# Designing a minibinder against a plant leucine-rich repeat protein

The target is a disease resistance R13L4/SHOC-2-like LRR domain-containing protein from Acereae, possibly just one domain of it.

Target sequence: MSLTDLELSYNHFTDSIPPSIGSMRYLKALYLNNNNLSGSIPTEIGKLMSLTDLELSDNWFTGSVPPSIDNLCNLSILYLHRNNISSSIPVKIGNLMSLTDLELSYNHFTSSIPPPIGSMQ

Starting binder: DEEEKEEFFEEFKKAYLKAFGEVPEEGMKELMEIFKKDFLKGARKYGFTLDEAFYYLVILIFFLASGNKLLQKLLEEAHAEIVEEIEK

The predicted pose of the binder on its target:
């Protein structure tokens, strides 16, 4: 068993990501893509200080990308495409210095695309 | 050993997925008390670390609470209580 990977993609989960997700402090990869998850992405996601891969695509998430996402200094992959996120992109997402892959398409974002991903390495 | 922990978890998940799916709403809190005691007993028997308990409990919330907001709330409360007991 590996405490670093939570591979729950392609299930039929509904409702929101539980806030207790933030207790998984060794988590490096969170794969929840292709479910029926909804509600806002919980601010507790920002407690996952070891996280490198966050794949939340192909769900029904709404609201905003939580500002706490900029705490994830090791985050390399952030996939949020094909959701219903409708607010502005947090101004501090450009501070994610390890980010190399960012996918935000097929949402309802109301603001400009953040600075080019390559400048974040 | 790690195989025994995973076997316990899969059987635990299977049993409680069935139980929470069949219990009427008024029996939910009583079943939750049984759930907490059984998880703690298993965690002690197989020597779960605190981080292992966090990992398994989050997975259980995803599988058990899907489509049931009351159950999700009760499971989040149970998560906090189980963690406190393991830390003692």
């Amino acid at each position: 068993m590996s405490l670093t990977d939570l591979e729950l993609s392609y299930n039929h989960f509904t409702d929101s990501i539980p806030p207790s997700i933030g207790s998984m402090r060794y988590l490096k990869a969170l794969y929840l893509n292709n479910n029926n998850l909804s509600g806002s992405i919980p601010t507790e996601i920002g407690k996952l200080m070891s996280l490198t891969d966050l794949e939340l695509s192909d769900n029904w998430f709404t609201g905003s990308v939580p500002p706490s996402i900029d705490n994830l200094c090791n985050l390399s992959i952030l996939y949020l495409h094909r959701n219903n996120i409708s607010s502005s992109i947090p101004v501090k997402i450009g501070n994610l210095m390890s980010l190399t892959d960012l996918e935000l398409s097929y949402n309802h974002f109301t603001s400009s695309i953040p600075p080019p991903i390559g400048s974040m390495q | 050993d790690e195989e025994e922990k995973e076997e316990f978890f899969e059987e635990f998940k299977k049993a409680y997925l069935k139980a929470f799916g069949e219990v009427p709403e008024e029996g939910m809190k009583e079943l939750m008390e049984i759930f907490k005691k059984d998880f703690l007993k298993g965690a002690r028997k197989y020597g779960f670390t605190l981080d292992e308990a966090f990992y398994y409990l989050v997975i259980l919330i995803f599988f058990l609470a899907s489509g049931n907001k009351l159950l999700q709330k009760l499971l989040e409360e149970a998560h906090a209580e189980i963690v406190e007991e393991i830390e003692k």

Every structure and binding outcome here is a computer prediction, and none has been measured in an experiment.

## Mutant 1: F54Q+Q72M

In the starting binder, our first parent, Phe54 rests against the target's Ser23, and Gln72 hydrogen-bonds to the backbone of the target's Ser16. May I ask whether F54Q+Q72M is bad news for binding?

Result: No, it is good news. Predicted binding improves, and this mutant becomes the parent.

Gln54 still meets Ser23, while Met72 gives up the hydrogen bond and lies against the target's Pro18. A flexible, nonpolar side chain plausibly suits the proline ring, though either edit could supply the gain.

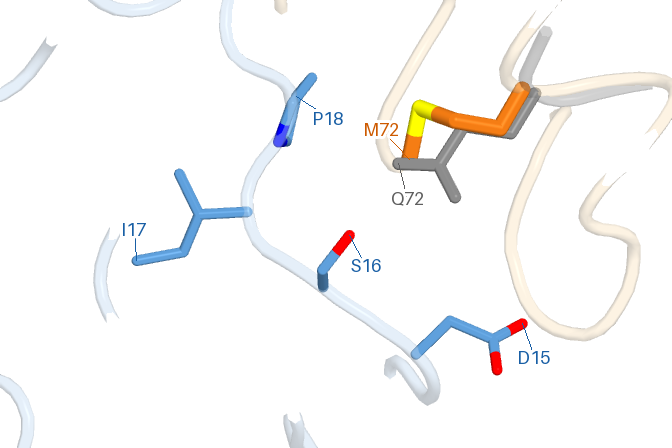
Q72M near the target's Ser16 and Pro18, with the old side chain gray, the new one orange and target residues blue. Here and below, any dashes link polar atoms that lie close in one sampled model; a bond that most other predictions lack is treated as absent in the text.

## Mutant 2: D1G+H79F

The binder's Asp1 has no lasting target contact. His79, on helix 4, touches the target's Ser20 and hydrogen-bonds to Ser23. Is the binder improved by D1G+H79F?

Result: It appears so. Predicted binding rises, and both edits carry forward.

Gly1 also stays clear of the target, while Phe79 lies against both serines. Covering them with a ring may be worth more than an exposed hydrogen bond, but the edits are not tested separately.

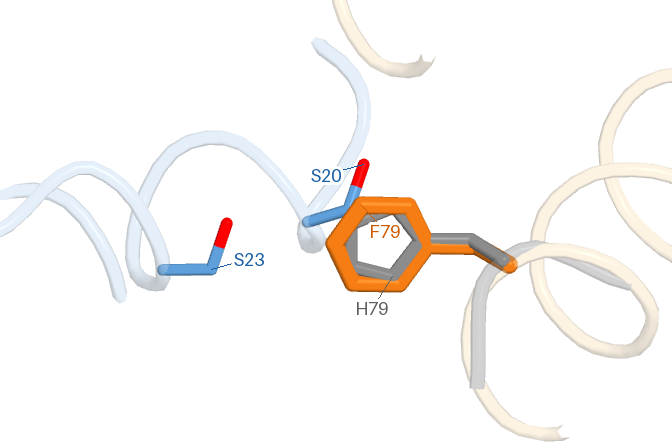
H79F beside the target's Ser20 and Ser23.

## Mutant 3: M32A+D51A

The binder's Met32, on helix 2, makes no steady target contact, and Asp51, on helix 3, touches the target's Tyr26. How would M32A+D51A change the interaction?

Result: It would strengthen it, the prediction says, and this mutant is the new parent.

Ala32 remains off the interface and Ala51 still touches Tyr26, so the contacts do not explain the gain. Removing a charge beside the aromatic ring may help.

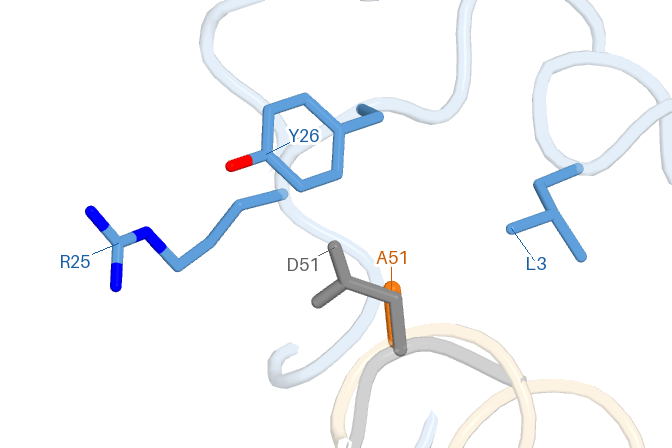
D51A with the target's Leu3, Arg25 and Tyr26.

## Mutant 4: I61S+F62L

The parent's Ile61 touches the target's Pro18, and Phe62 sits among the target's Leu8, Phe13, Ile17, Pro18 and Leu32. Should we expect I61S+F62L to leave binding intact, or change it?

Result: Change it, much for the worse in the prediction. The parent stays.

Ser61 loses its hold on the target, and Leu62 reaches only Phe13 and Pro18. The smaller side chains probably leave this hydrophobic patch underfilled.

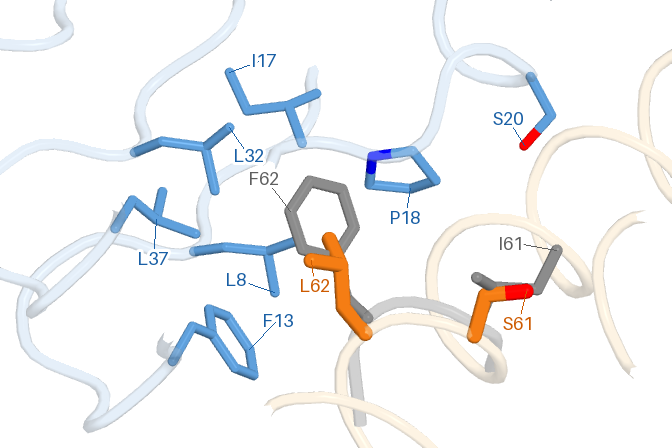
I61S+F62L facing the target's Leu8, Phe13, Ile17, Pro18 and Leu32.

## Mutant 5: A51E+F79W

The parent's Ala51 touches the target's Tyr26, and Phe79 covers the target's Ser20 and Ser23. What verdict would you give A51E+F79W?

Result: Unfavourable. Predicted binding falls sharply, and neither edit is kept.

Glu51 adds a backbone hydrogen bond to Tyr26, and Trp79 meets both serines. Elsewhere, the binder's Gln54 slips off Ser23 and Val58 off Ile21. The larger ring may displace its neighbours, or the restored charge may be costly.

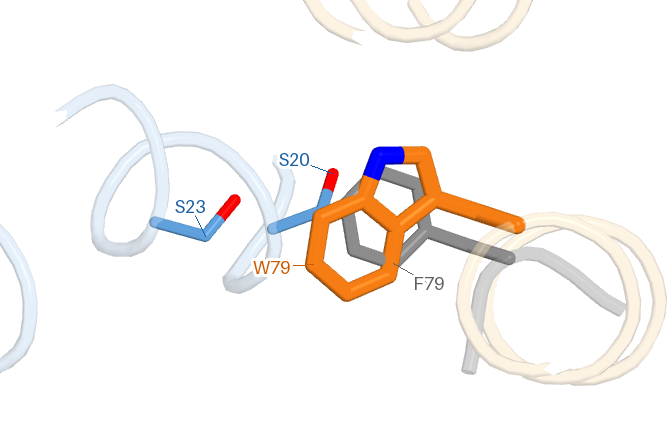
F79W over the target's Ser20 and Ser23.

## Mutant 6: Q54E+F79L

The parent's Gln54 and Phe79 both touch the target's Ser23, and Phe79 also meets Ser20. Gain, loss or no change from Q54E+F79L?

Result: A loss of predicted binding, so we keep the parent.

Glu54 only grazes Ser23, and Leu79 retains just Ser20. Uncovering Ser23 may account for the loss, as may a charge with no partner on the target.

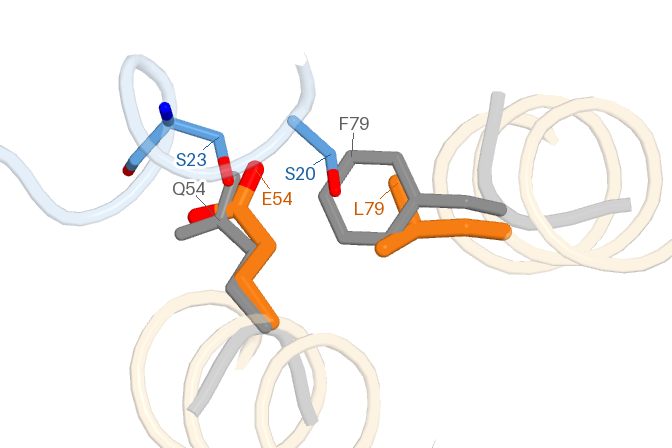
Q54E+F79L beside the target's Ser20 and Ser23.

## Mutant 7: V58I+F63D

The parent's Val58 nestles against the target's Ser20, Ile21 and Met24, while Phe63 lies on the target's Leu8, Asn11 and Phe13. Is V58I+F63D bad news for binding?

Result: Yes, very bad news for predicted binding. The parent stands.

Asp63 scarcely reaches Phe13, and a carboxylate is a poor match for this oily surface. Ile58 picks up Leu6 and Pro18 but leaves Ser20, while the binder's Tyr55 loses Met24 and its hydrogen bond to Asp5. Crowding could therefore contribute too.

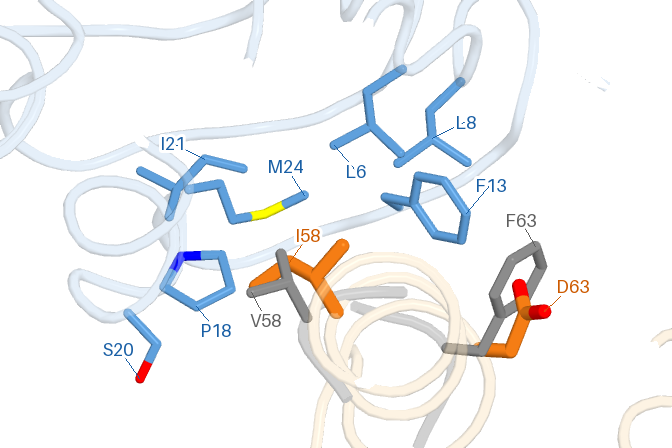
V58I+F63D with the target's Leu6, Leu8, Phe13, Pro18, Ile21 and Met24.

## Mutant 8: V58T+E76W

The parent's Val58 meets the target's Ser20, Ile21 and Met24. Glu76 lies along the target's Pro18, Pro19 and Ser20, hydrogen-bonding to the serine's backbone and side chain. Does V58T+E76W improve the binder?

Result: It appears not. Modelled binding worsens greatly, and the mutant is dropped.

Trp76 touches only Pro18, and the bonds to Ser20 vanish. Thr58 meets Leu6 and Met24 but leaves Ser20 and Ile21. Both trades look costly: one removes a polar anchor, and the other puts a hydroxyl among hydrocarbons.

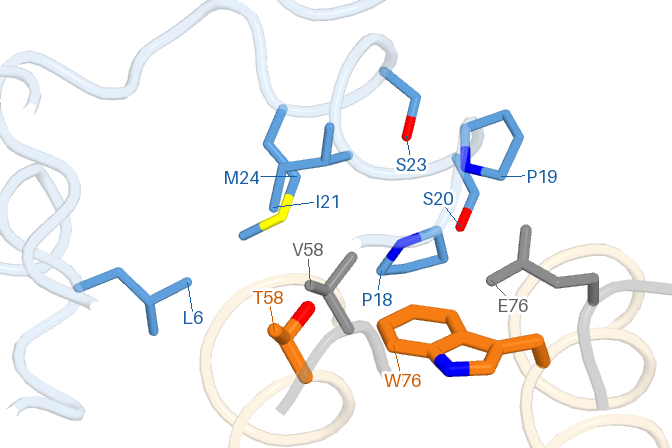
V58T+E76W with the target's Leu6, Pro18, Ser20, Ile21 and Met24.

## Mutant 9: F62Y+F63Y

The parent's Phe62 and Phe63 share the target's Leu8 and Phe13, with Phe62 also reaching Ile17, Pro18 and Leu32, and Phe63 reaching Asn11. How would F62Y+F63Y, a hydroxyl on each ring, change the interaction?

Result: It would weaken it greatly, according to the prediction. The parent remains.

Tyr62 loses Ile17, and Tyr63 keeps only Phe13. Neither hydroxyl finds a hydrogen bond on the target, which suggests that being aromatic is not enough for this nonpolar patch.

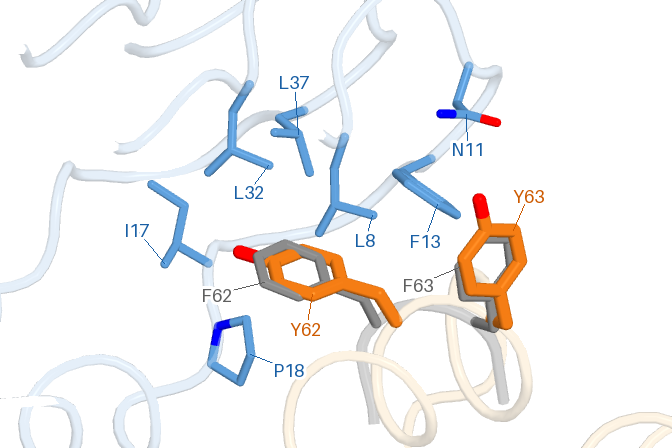
F62Y+F63Y against the target's Leu8, Asn11, Phe13, Ile17, Pro18 and Leu32.

## Mutant 10: Q54K+M72Q

The parent's Gln54 touches the target's Ser23, and Met72 rests on the target's Pro18. Should we expect Q54K+M72Q to preserve binding, or change it?

Result: Change it, for the worse. Predicted binding drops, and we discard both edits.

Lys54 hydrogen-bonds to the Ser23 backbone, and Gln72 bonds to Ser16 while still touching Pro18. However, the binder's Lys69 loses its salt bridge to the target's Asp15. Exposed hydrogen bonds compete with water, so the new ones may bring little in return.

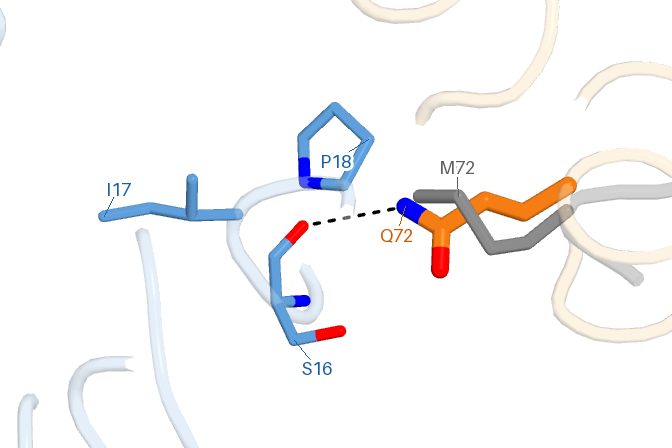
M72Q beside the target's Ser16, Ile17 and Pro18.

## Mutant 11: V58Y+F63D

Again the parent offers Val58 against the target's Ser20, Ile21 and Met24, and Phe63 against Leu8, Asn11 and Phe13. What is your verdict on V58Y+F63D?

Result: Unfavourable, with predicted binding far lower. The parent is retained.

Tyr58 adds contacts with Leu6 and Pro18, including a hydrogen bond to the proline's backbone, but Asp63 hardly meets Phe13. As in mutant 7, the binder's Tyr55 loses Asp5 and Met24. Both mutants carry F63D, so the effect of enlarging position 58 remains uncertain.

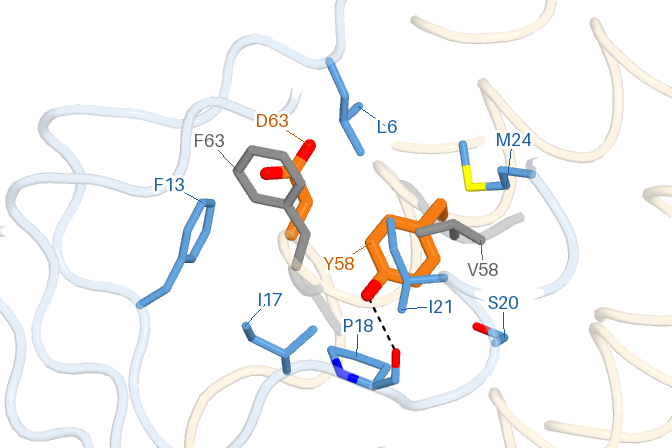
V58Y+F63D with the target's Leu6, Phe13, Pro18, Ser20, Ile21 and Met24.

## Mutant 12: Q54L+Y56I

The parent's Gln54 touches the target's Ser23, and Tyr56 leans on the target's Met1. Gain, loss or no change from Q54L+Y56I?

Result: A large predicted loss, and the parent stays.

Leu54 and Ile56 keep the same partners, although the binder's Phe63 loses the target's Asn11. These contacts do not explain so large a drop.

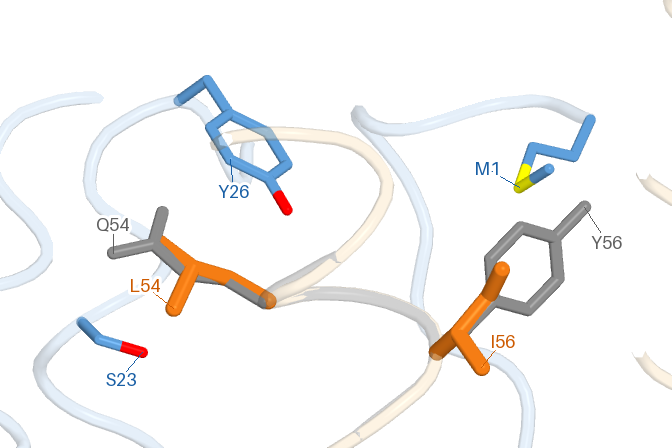
Q54L+Y56I with the target's Met1, Ser23 and Tyr26.

## Mutant 13: V58T+S66K

The parent's Val58 meets the target's Ser20, Ile21 and Met24. Ser66, in the loop after helix 3, touches the target's Phe13 and hydrogen-bonds to the backbone and side chain of Thr14. Would you call V58T+S66K bad news for binding?

Result: Yes. Computed binding is far weaker, and neither edit survives.

Thr58 retains only Met24. Lys66 makes a backbone hydrogen bond to Asp15, but the binder's bonds from positions 66 and 67 to Thr14 disappear, and Phe63 leaves Leu8 and Asn11. A small serine may let the loop sit close, though V58T could share the blame.

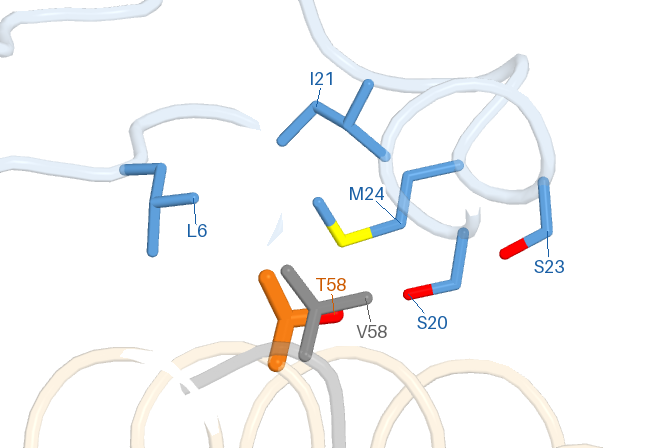
V58T among the target's Leu6, Ser20, Ile21 and Met24.

## Mutant 14: Y55D+F62V

The parent's Tyr55 lies among the target's Met1, Leu3, Leu6 and Met24, hydrogen-bonding to the backbones of Ser2 and Asp5. Phe62 fills the target's patch of Leu8, Phe13, Ile17, Pro18 and Leu32. Is the binder improved by Y55D+F62V?

Result: It appears not. Predicted binding worsens, so the parent is unchanged.

Asp55 bonds to the Leu3 backbone and touches Met24, while Val62 keeps only Phe13 and Pro18. Losing both rings probably leaves too much hydrophobic surface uncovered.

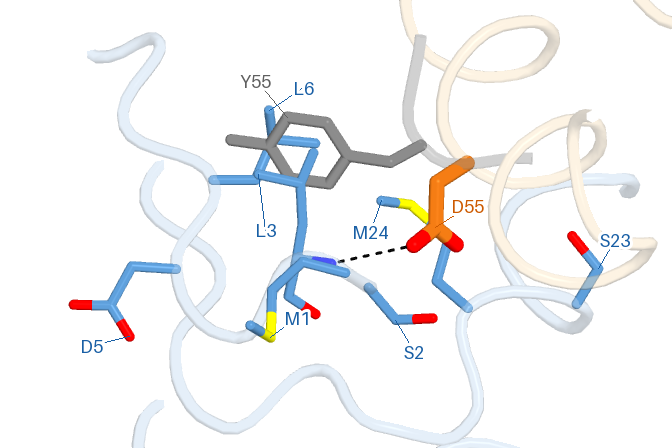
Y55D with the target's Met1, Ser2, Leu3, Asp5, Leu6 and Met24.

## Mutant 15: Y55F+F79H

The parent's Tyr55 combines hydrophobic contacts with hydrogen bonds to the target's Ser2 and Asp5, and Phe79 covers the target's Ser20 and Ser23. What would Y55F+F79H do to the interaction?

Result: It would weaken it in the model, and the mutant is set aside.

Phe55 keeps Leu3, Leu6 and Met24 but loses Met1 and the hydrogen bonds. His79 touches Ser20 and bonds to Ser23 again. The missing hydroxyl may matter, yet undoing the H79F edit of mutant 2 could also explain the drop.

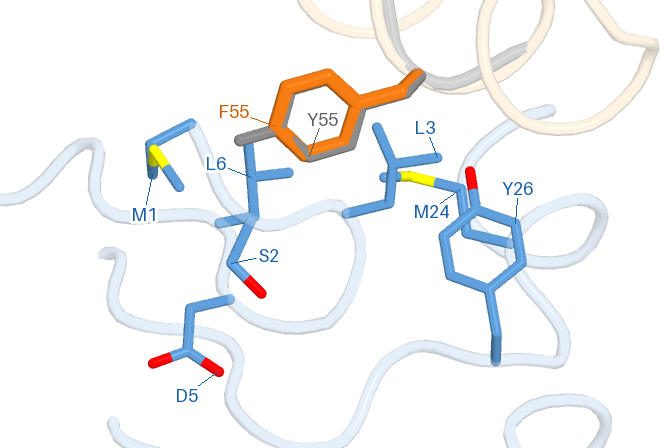
Y55F with the target's Met1, Ser2, Leu3, Asp5, Leu6 and Met24.

## Mutant 16: A51F+Q54S

The parent's Ala51 touches the target's Tyr26, and Gln54 touches the target's Ser23. Should we expect A51F+Q54S to leave binding as it is, or change it?

Result: Change it, with a steep fall in predicted binding. We keep the parent.

Phe51 spreads onto Leu3 and Met24 as well as Tyr26, while Ser54 only brushes Ser23. The binder's Tyr55 and Tyr56 both lose the target's Met1, so the added bulk may disturb this end of the interface.

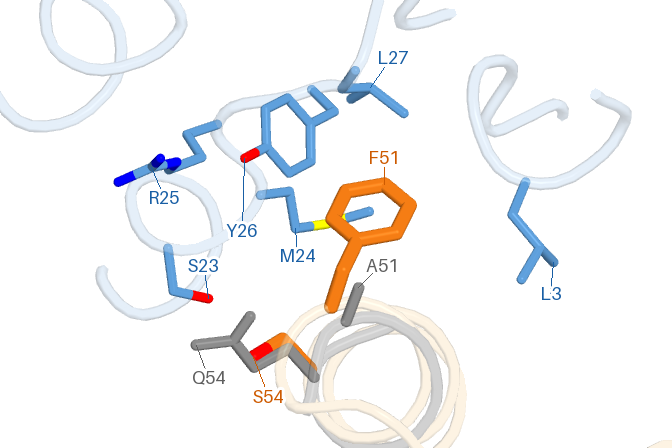
A51F+Q54S with the target's Leu3, Ser23, Met24 and Tyr26.

## What does this target want?

The best design is mutant 3, which carries D1G+M32A+D51A+F54Q+Q72M+H79F. It is predicted to bind far better than the starting binder, with a confidently modelled interface.

Final binder: GEEEKEEFFEEFKKAYLKAFGEVPEEGMKELAEIFKKDFLKGARKYGFTLAEAQYYLVILIFFLASGNKLLMKLLEEAFAEIVEEIEK

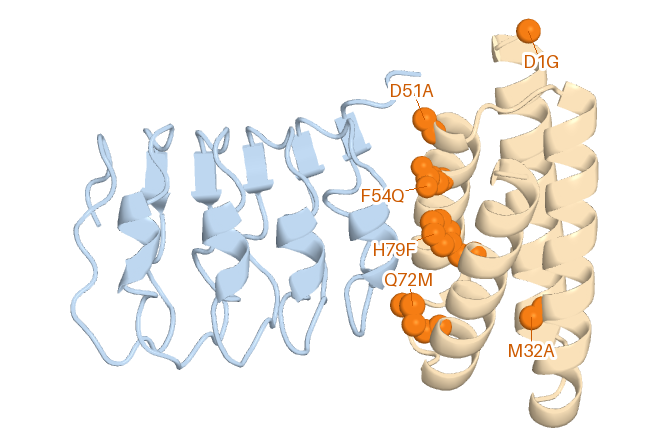
The final complex, with the target pale blue, the binder pale orange and side chains that differ from the start as orange spheres.

Because edits always come in pairs, each preference is an inference. The predictions favor a largely nonpolar face on the binder's helix 3: Phe62 and Phe63 over the target's Leu8 and Phe13, Ile61 on Pro18, and a compact Val58 against Ile21 and Met24. The binder's Tyr55 offers both a ring for the target's N-terminal hydrophobic residues and a hydroxyl for the nearby backbone, with Tyr56 alongside on Met1.

Around this core, they favor the binder's small Ser66 bonded to the target's Thr14, Glu76 bonded to Ser20, and Lys69 paired with Asp15. At the rim, they favor uncharged binder residues: a small Ala51, a polar Gln54, a flexible Met72 and a flat, nonpolar Phe79.

The predictions argue against shrinking the core rings, putting charges or hydroxyls at binder positions 62 and 63, adding bulk at 51, and giving up the bonds to the target's Thr14 and Ser20. New contacts that come at the expense of existing ones are often a poor trade here.